User: Here is the target, 3-aminoacrylate deaminase RutC from Acinetobacter baylyi: MPKEIILPEGTPPPLAPYVPATKADNIVYVSGILPLDENNDVVHVGDAAAQTRHVLETIKHILSNAGGSLKDVTFNHIFLRDWADYPAINQVYAEYFPEERPARYCVQVGLVKPDALIEIASVAHV

And here is the starting antibody Fv: VH: QVQLVQSGAEVKKPGASVKVSCKASGYTFTKYYMHWVRQAPGQGLEWMGYIQPKRGFLKYNEKFKGKATMTSDTSASTAYMELSSLRSDDTAVYYCARDTFESFTLAYWGQGTTVTVSS VL: DIVMTQSPSTLSASVGDRVTITCKASQSILNFLAWYQQKPGKAPKLLISDASNLQSGVPSRFSGSGSGTEFTLTISSLQPDDFATYFCQQGYIDNSTFGQGTKLEIK

The predicted pose of the binder on its target:
């Protein structure tokens, strides 16, 4: 199956060579999503829970443009800046994945935006 | 072993301020949020808010905005909570408490600091 | 604010009794619920996290259950050391709240 680009209406210009997601066959690959507004500025600076909520709402929106929802997610790649924020990030994550949870990993990394505390990349089967 | 040791009891007059300290030991201070909890005499527990010590990020229970100011000194592994414009109904025991790696539950508590406001 | 309502407010029981304390949330809190024990003049002690996870060093006669809006703390066989006040807490990061407490008294 040829690759389809998933590009929701109103998506700001990318900061680097990527698209929001690609779809091939029934599989959607969502790019690493940072907590950015429509101007590509980091939102909720300092607030790991609010940033995580923003990231997951963005992923949900991208998946809806690919014919899916968070229930179709099979794998989450979780990148956090600071382990102190893990309980906050994990609590918000549990609100968005309360049942039939996807596989995941969570690792501490540096992120391309200094004020970003969290980045998530999702794989979904629609 | 995790320990949270708070400053001693305080007696204040209405209109004064008080600053309670909470010295942490037995863990890396910047790796956990620090919470503050109030208990008025004969009453239940009230969550006041938390500080993320590494960034200084604060979340206050709305009830205590303008009354409480939380800070920390990472070089001293110490959290502080200051109460301003004290009133008699600020009389309470004030606890610091640390969350866990797994969840926002308060596994470790200071011994409490009694603040008494009387004229 | 999410209101946490405990029942009963006071409970009289004898050593060896099975007791149950209930905590109701005004809206769903998933499993973000903790139980604490507090004795006079002491700081609270965490008993149970995430509705049902017994903390290390807490006797196995304590158990927690529930999800969503209704939660219970059960003590299967009451011991003298268990007479205390018990609090539930919804641990939602943005505005955590405690129940009003349940005082467990000797009959």
């Amino acid at each position: 199956m040829p690759k389809e680009i998933i590009l929701p209406e109103g998506t700001p210009p990318p900061l680097a060579p990527y698209v929001p997601a690609t779809k091939a066959d029934n599989i959607v690959y969502v790019s690493g999503i940072l907590p950015l507004d429509e101007n590509n500025d980091v939102v909720h600076v300092g607030d790991a829970a609010a940033q995580t909520r923003h990231v997951l709402e963005t992923i949900k929106h991208i998946l809806s443009n690919a014919g899916g929802s968070l229930k179709d997610v099979t794998f989450n790649h979780i990148f956090l800046r600071d382990w102190a924020d893990y309980p906050a990030i994990n609590q918000v994550y549990a609100e968005y994945f309360p049942e039939e949870r996807p596989a995941r990993y969570c690792v501490q990394v540096g992120l391309v935006k200094p004020d970003a505390l969290i980045e998530i990349a999702s794989v979904a089967h629609v | 072993q995790v320990q949270l040791v708070q400053s001693g009891a305080e007696v204040k007059k209405p209109g004064a301020s008080v600053k309670v300290s909470c010295k942490a030991s037995g863990y890396t201070f910047t790796k956990y949020y620090m919470h503050w909890v109030r208990q008025a005499p004969g009453q239940g527990l009230e969550w006041m808010g938390y500080i993320q010590p590494k960034r200084g990020f604060l979340k206050y229970n709305e009830k205590f905005k303008g009354k409480a100011t939380m800070t920390s000194d990472t070089s001293a592994s110490t959290a502080y909570m200051e109460l301003s414009s004290l009133r008699s109904d600020d009389t309470a025991v004030y606890y610091c408490a640390r969350d866990t790696f797994e969840s926002f539950t308060l596994a470790y508590w200071g011994q409490g600091t009694t603040v008494t406001v009387s004229s | 604010d999410i209101v946490m309502t405990q029942s009963p407010s006071t409970l009289s029981a004898s050593v060896g009794d099975r007791v149950t304390i209930t905590c109701k949330a005004s809206q769903s809190i998933l499993n973000f619920l903790a139980w604490y024990q507090q004795k006079p003049g002491k700081a609270p002690k965490l008993l149970i996290s995430d509705a049902s996870n017994l903390q290390s060093g807490v006797p196995s006669r304590f158990s927690g259950s529930g999800s969503g809006t209704e939660f219970t703390l059960t003590i299967s066989s009451l011991q003298p050391d268990d007479f205390a006040t018990y609090f539930c807490q919804q641990g939602y990061i943005d505005n955590s709240t405690f129940g009003q407490g349940t005082k467990l008294e000797i009959k």

Where does the antibody sit?

Advisor: Mainly along the target's helical stretch from W83 to E95. The heavy chain covers the W83 end, the acidic target residues D82 and D85, and the target loop at G46 and D47. The light chain lies around target Q91 and E95. Numbering is sequential along each chain. The structures are computed, and every effect on binding is a prediction drawn from the modelled interface, not a measurement.

User: What does heavy-chain K31M do?

Advisor: The predicted effect is negative, so the start remains the running best. Lysine only grazes target A84, while methionine rests against target W83 and A84. However, neighboring contacts shift, and heavy-chain Y33 loses its hydrogen bond to target D85, which may outweigh the added hydrophobic contact.

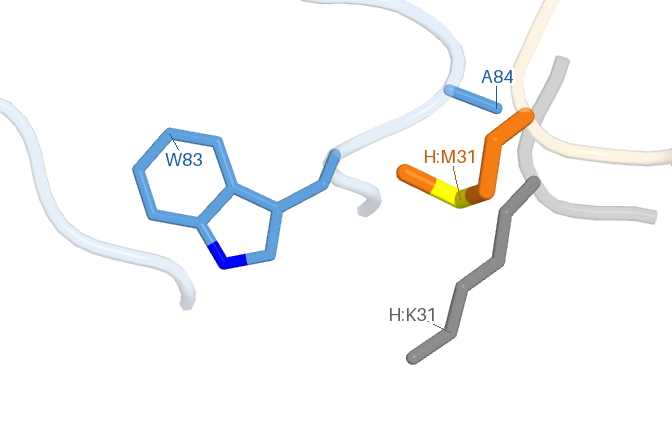
Heavy-chain K31M beside target W83 and A84, with the old side chain gray, the new one orange and target residues blue. In every panel, a dashed line is a polar contact in that particular model; the text follows the consensus of the predictions, so the two can differ.

User: What about heavy-chain Q52N with light-chain N31E, Y92F and I93S?

Advisor: This mutant ranks better and becomes the running best. The shorter amide at heavy-chain 52 hydrogen-bonds to target D85 instead of D82. Light-chain E31 forms a salt bridge with target R101, where asparagine has no stable partner. Light-chain F92 keeps contact with target E95, and light-chain S93 keeps the backbone hydrogen bond to target Q91 while giving up target A49 and A88. The new polar pairings plausibly help, though no single replacement can take the credit.

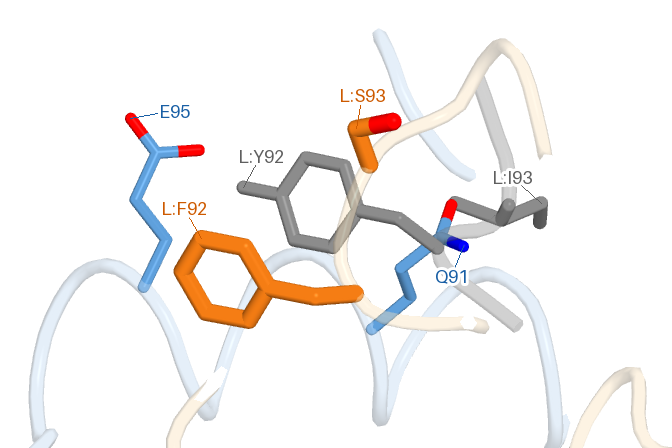
Light-chain I93S and Y92F near target Q91 and E95, with the old binder laid onto the new pose.

User: And heavy-chain Y33I, K54H, F57H and E102W on that background?

Advisor: It ranks far worse and is set aside. The antibody cannot be placed reliably, so its new contacts are unknown. Isoleucine cannot reproduce the hydrogen bond from heavy-chain Y33 to target D85, one possible cost among several.

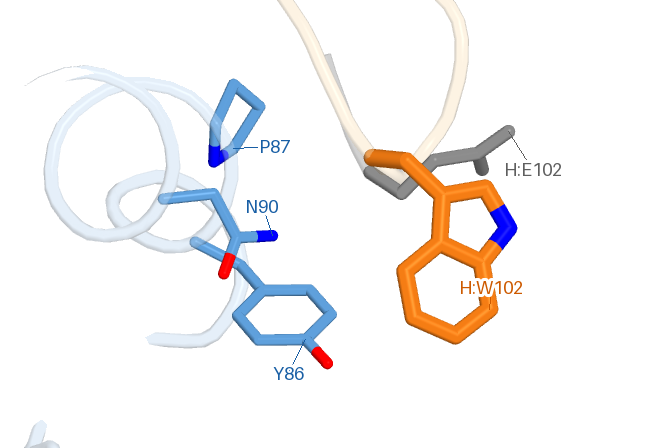
Heavy-chain E102W with target Y86, P87 and N90.

User: How do heavy-chain K54N, R55S and D99F fare with light-chain F92Y?

Advisor: They are predicted to impair binding severely, and no dependable complex emerges. In the running best, heavy-chain R55 forms salt bridges with target D82 and D85 and hydrogen-bonds to the backbone of target G46. Serine has neither that charge nor that reach, which may contribute.

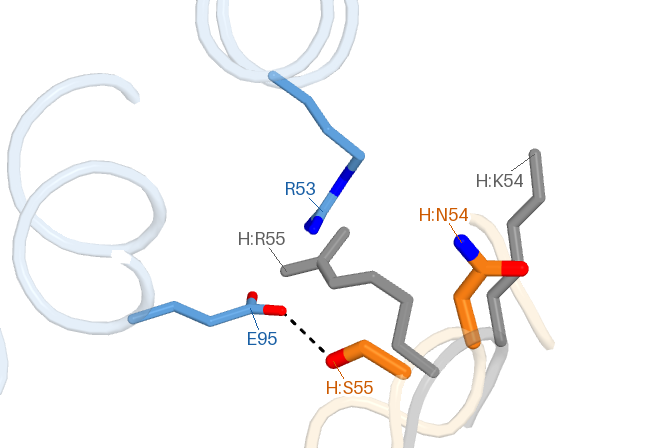
Heavy-chain R55S and K54N with target R53 and E95, the old binder overlaid on the new pose.

User: What of heavy-chain F57Y and D99I with light-chain E31D and S93N?

Advisor: The predicted effect is strongly negative. Heavy-chain Y57 adds a hydrogen bond to target D47, and heavy-chain I99 settles against target P87. But light-chain D31 loses the salt bridge to target R101, perhaps because aspartate is too short. Hydrogen bonds from heavy-chain N52 to target D85 and from light-chain G91 to target Q91 also disappear.

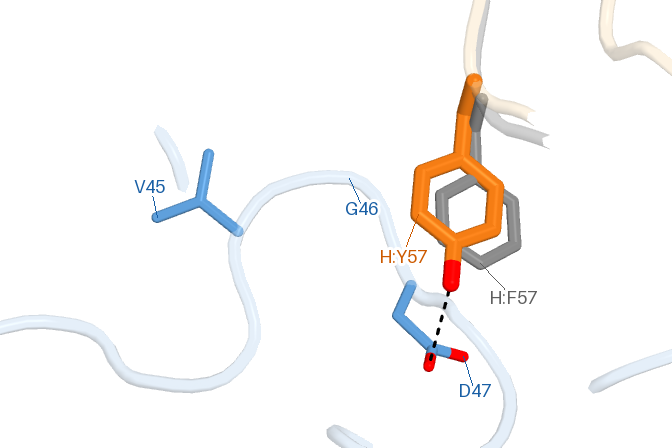
Heavy-chain F57Y beside target V45, G46 and D47.

User: What happens with heavy-chain F101L alone?

Advisor: It ranks worse. Phenylalanine spans target W83 and Y86, whereas leucine reaches only W83. Neighboring heavy-chain E102 also loses its hold on target Y86 and N90. This aromatic patch appears to suit a broad, flat ring.

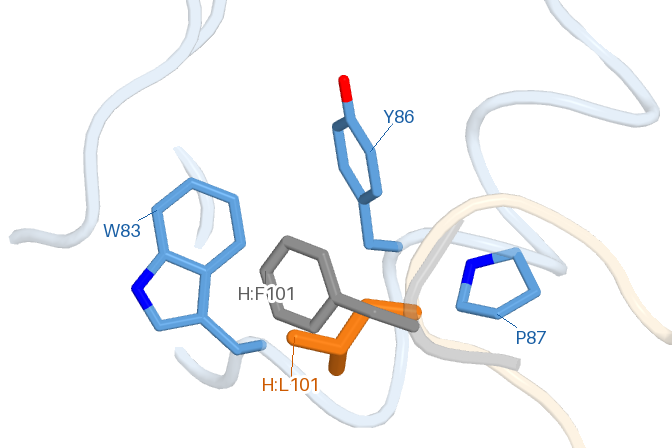
Heavy-chain F101L with target W83, Y86 and P87.

User: And heavy-chain Y33L and S103W with light-chain F92S and D94T?

Advisor: This mutant ranks far worse. Heavy-chain L33 still meets target A84 but lacks tyrosine's hydrogen bond to target D85, and light-chain S92 no longer covers target E95. A new contact between heavy-chain W103 and target N90 apparently does not compensate for losing both rings.

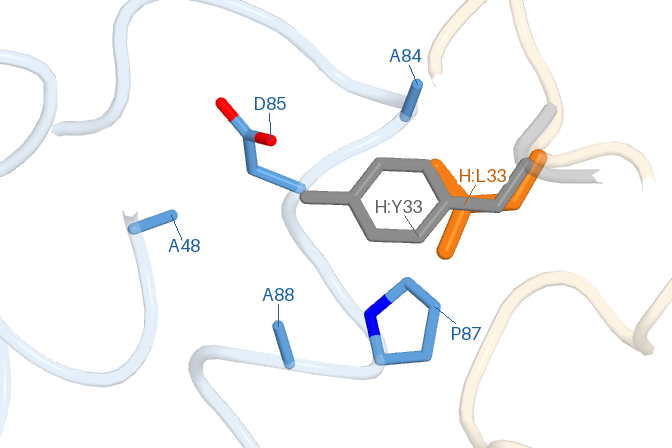
Heavy-chain Y33L among target A48, A84, D85, P87 and A88.

User: Suppose heavy-chain K31M comes with light-chain E31N, G91P and D94E?

Advisor: That combination is predicted to impair binding. Heavy-chain M31 leans on target W83, light-chain P91 retains the backbone bond to target Q91, and light-chain E94 only skims the surface. Light-chain N31 gives up the salt bridge to target R101, a plausible source of the decline.

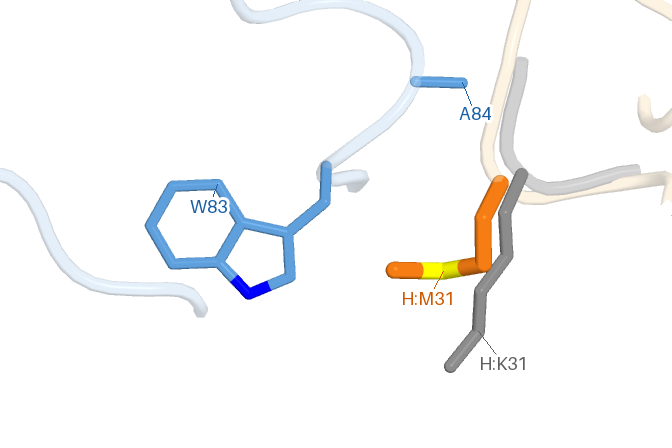
Heavy-chain K31M next to target W83 and A84.

User: How about light-chain L30V?

Advisor: Its predicted effect is negative. Leucine lies against target A94 and P98, while the shorter valine merely brushes target P98 and R101. Reach seems to matter in this background.

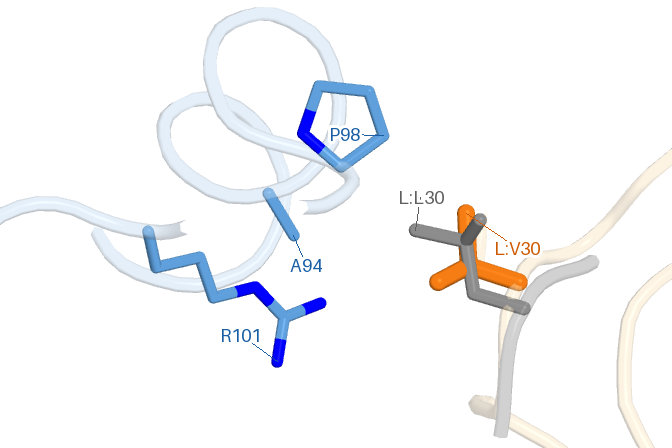
Light-chain L30V with target A94, P98 and R101.

User: And heavy-chain K31V?

Advisor: It ranks worse. Both side chains make only glancing contact with target W83 and A84, so the contacts do not explain it. Since methionine also fares worse, this edge position may prefer a charged or polar residue.

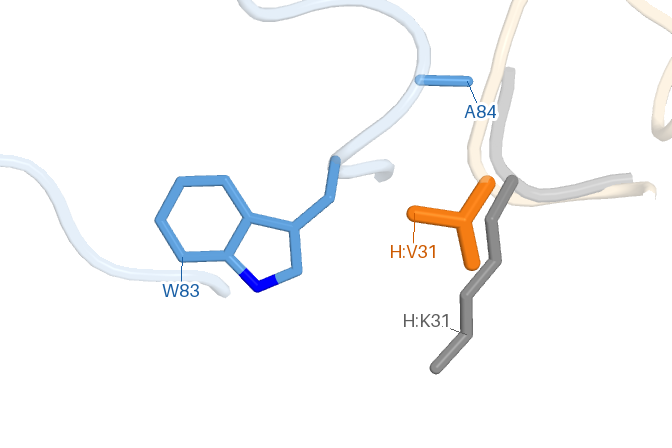
Heavy-chain K31V beside target W83 and A84.

User: What do heavy-chain K31I, F101I and S103W do with light-chain F32V?

Advisor: Their predicted effect is strongly negative, with no trustworthy placement of the antibody. The mutant removes the heavy-chain ring facing target W83 and Y86 and the light-chain ring facing target A94, but the individual costs cannot be separated.

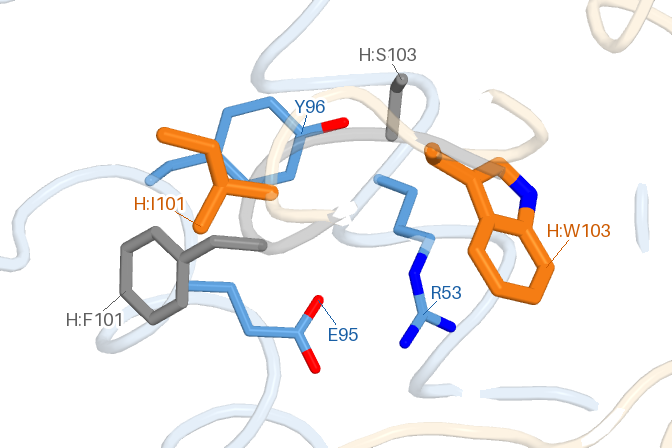
Heavy-chain F101I and S103W with target R53, E95 and Y96, the old binder overlaid on the new pose.

User: What about heavy-chain Y32F and R55Y with light-chain L30V and D94E?

Advisor: The mutant ranks worse. Heavy-chain Y55 keeps contact with target L117 but loses arginine's salt bridges and its bond to target G46. Light-chain V30 draws back from target A94 and P98. Light-chain E94 gains a salt bridge to target R53, apparently too little to offset these losses.

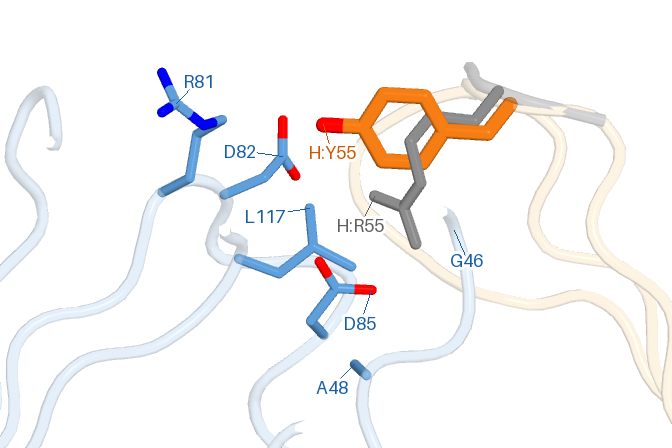
Heavy-chain R55Y with target G46, D82, D85 and L117.

User: And heavy-chain Y32V, Y33R, E102I and F104Q?

Advisor: They are predicted to impair binding greatly, and the pose is too uncertain to read. In the running best, heavy-chain Y33 and F104 together cover target A84, D85, P87, A88 and Q91. Flexible polar side chains may suit the alanines and proline of that helix face poorly.

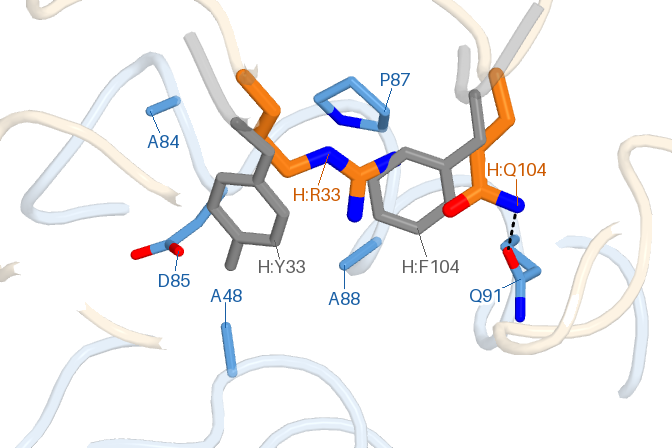
Heavy-chain Y33R and F104Q with target A84, D85, P87, A88 and Q91.

User: How do heavy-chain Y33W, R55M and S103I fare with light-chain F92N?

Advisor: They rank far worse, without a reliable bound arrangement. Heavy-chain Y33 and R55 both engage target D85, so removing the hydroxyl and the positive charge together may undo that polar network.

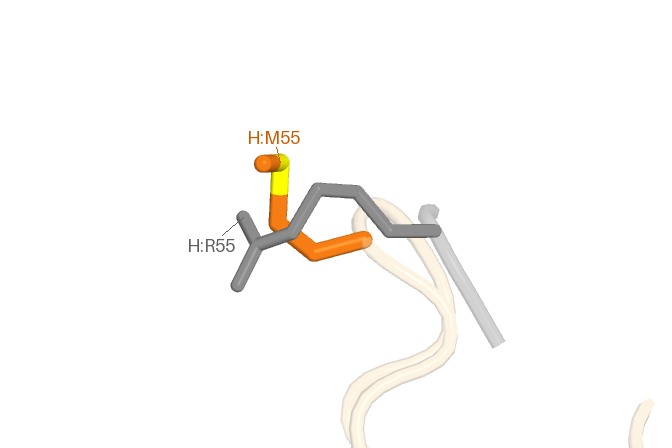
Heavy-chain R55M, with the old binder laid onto the new pose and no target residue near enough to draw.

User: What does light-chain G91L do?

Advisor: It is predicted to improve binding slightly, and this mutant becomes the running best. Leucine keeps glycine's backbone hydrogen bond to target Q91 and adds no target contact, while light-chain L30 slips off target A94. The contacts leave the small gain unexplained.

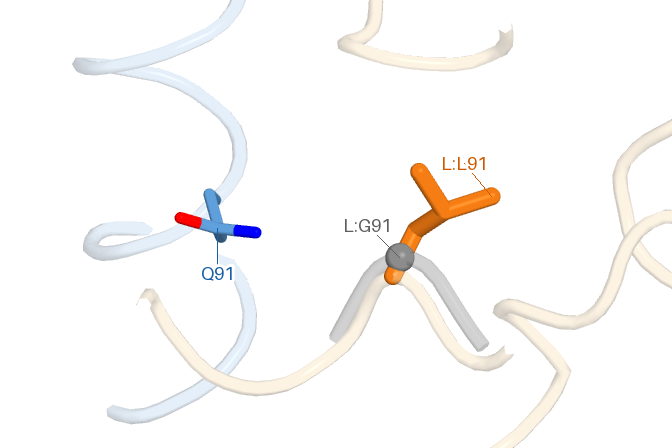
Light-chain G91L beside target Q91.

User: And heavy-chain N52R and S103I with light-chain F92H and D94Y?

Advisor: The predicted effect is strongly negative, and the antibody's position is unresolved. Heavy-chain N52 offers target D85 a compact hydrogen-bond partner. Arginine might crowd that spot despite its complementary charge, though the other replacements could equally be responsible.

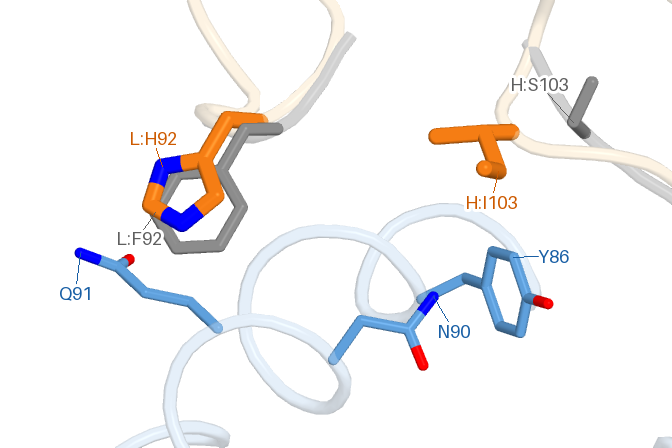
Light-chain F92H and heavy-chain S103I with target Y86, N90 and Q91, the old binder overlaid on the new pose.

User: What about heavy-chain L58P and S103N with light-chain L30V and D94E?

Advisor: This mutant ranks better and is the new running best. Where aspartate only grazes target Q91, the longer light-chain E94 forms a salt bridge with target R53 and lies against target V92. Light-chain V30 keeps contact with target P98. The heavy-chain replacements add no contacts themselves, but heavy-chain K59 pairs with target D47 and heavy-chain Y33 reaches target A88, perhaps through altered loop shape. Both light-chain replacements also occur in mutants that rank worse, so the gain belongs to the combination.

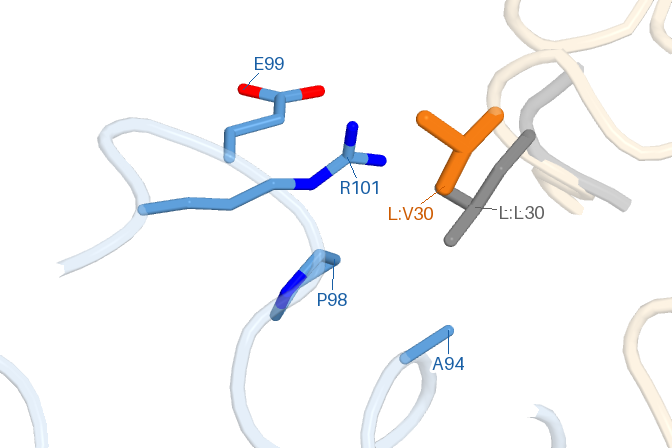
Light-chain L30V with target A94, P98, E99 and R101.

User: What happens with heavy-chain T105S?

Advisor: The predicted effect is about neutral, and the running best stands. Neither residue makes a lasting target contact, so the missing methyl group probably matters little.

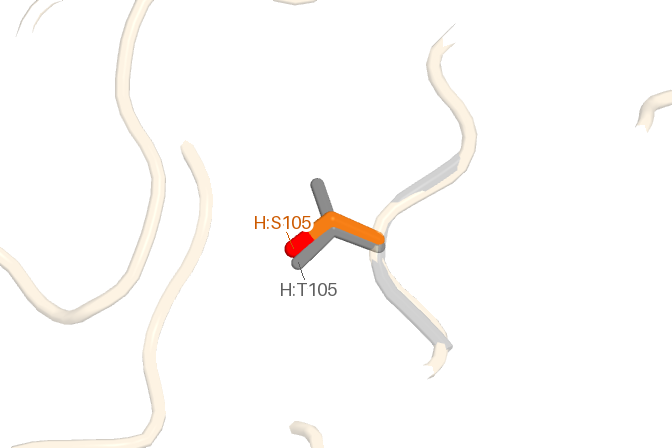
Heavy-chain T105S, with no target residue near enough to draw.

User: And light-chain F32K?

Advisor: It ranks about the same and is not carried forward. Lysine gives up the ring's contact with target A94 and puts a positive charge near target R101. Both look unfavorable, so the contacts do not account for this tolerance.

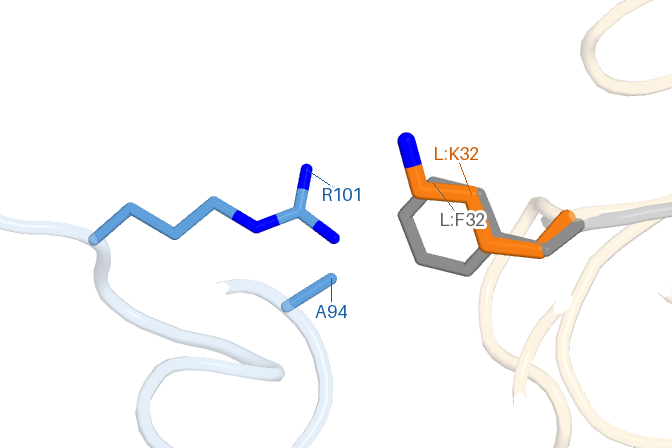
Light-chain F32K with target A94 and R101.

User: Which design is best overall?

Advisor: It carries heavy-chain Q52N, L58P and S103N with light-chain L30V, N31E, G91L, Y92F, I93S and D94E. It ranks far better than the start, and its interface is predicted with confidence.

Its sequence is: VH: QVQLVQSGAEVKKPGASVKVSCKASGYTFTKYYMHWVRQAPGQGLEWMGYINPKRGFPKYNEKFKGKATMTSDTSASTAYMELSSLRSDDTAVYYCARDTFENFTLAYWGQGTTVTVSS VL: DIVMTQSPSTLSASVGDRVTITCKASQSIVEFLAWYQQKPGKAPKLLISDASNLQSGVPSRFSGSGSGTEFTLTISSLQPDDFATYFCQQLFSENSTFGQGTKLEIK

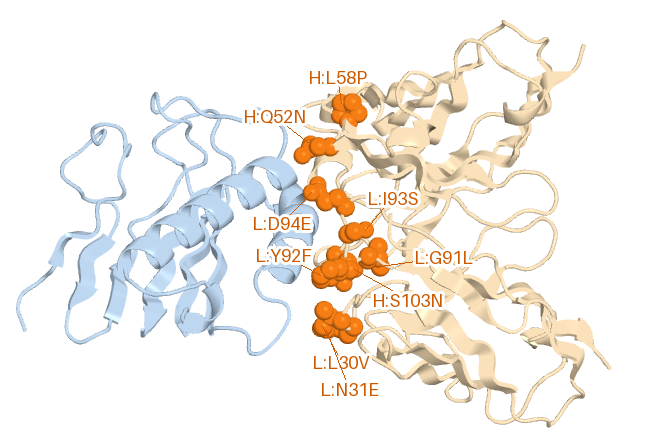
The final complex, with the target pale blue, the binder pale orange and side chains that differ from the start as orange spheres.

User: What does this target want from a binder?

Advisor: The predictions favor aromatic rings along the target helix: heavy-chain F101 against target W83 and Y86, heavy-chain F104 over target P87 and A88, and heavy-chain Y33 on target A84. Target D85 takes hydrogen bonds from heavy-chain Y33 and N52 and a salt bridge from heavy-chain R55.

Around that core, they favor complementary charges with enough reach: heavy-chain K59 for target D47, light-chain E31 for target R101 and light-chain E94 for target R53. Light-chain positions 91 and 93 hold target Q91 through their backbones, a contact that persists with several different side chains.

They disfavor hydrophobic residues at heavy-chain 31, loss of the ring at heavy-chain 101, replacement of heavy-chain Y33 or R55, and shortening or neutralizing light-chain E31. Only the first two cautions rest on single replacements; the others are inferred from combined mutants.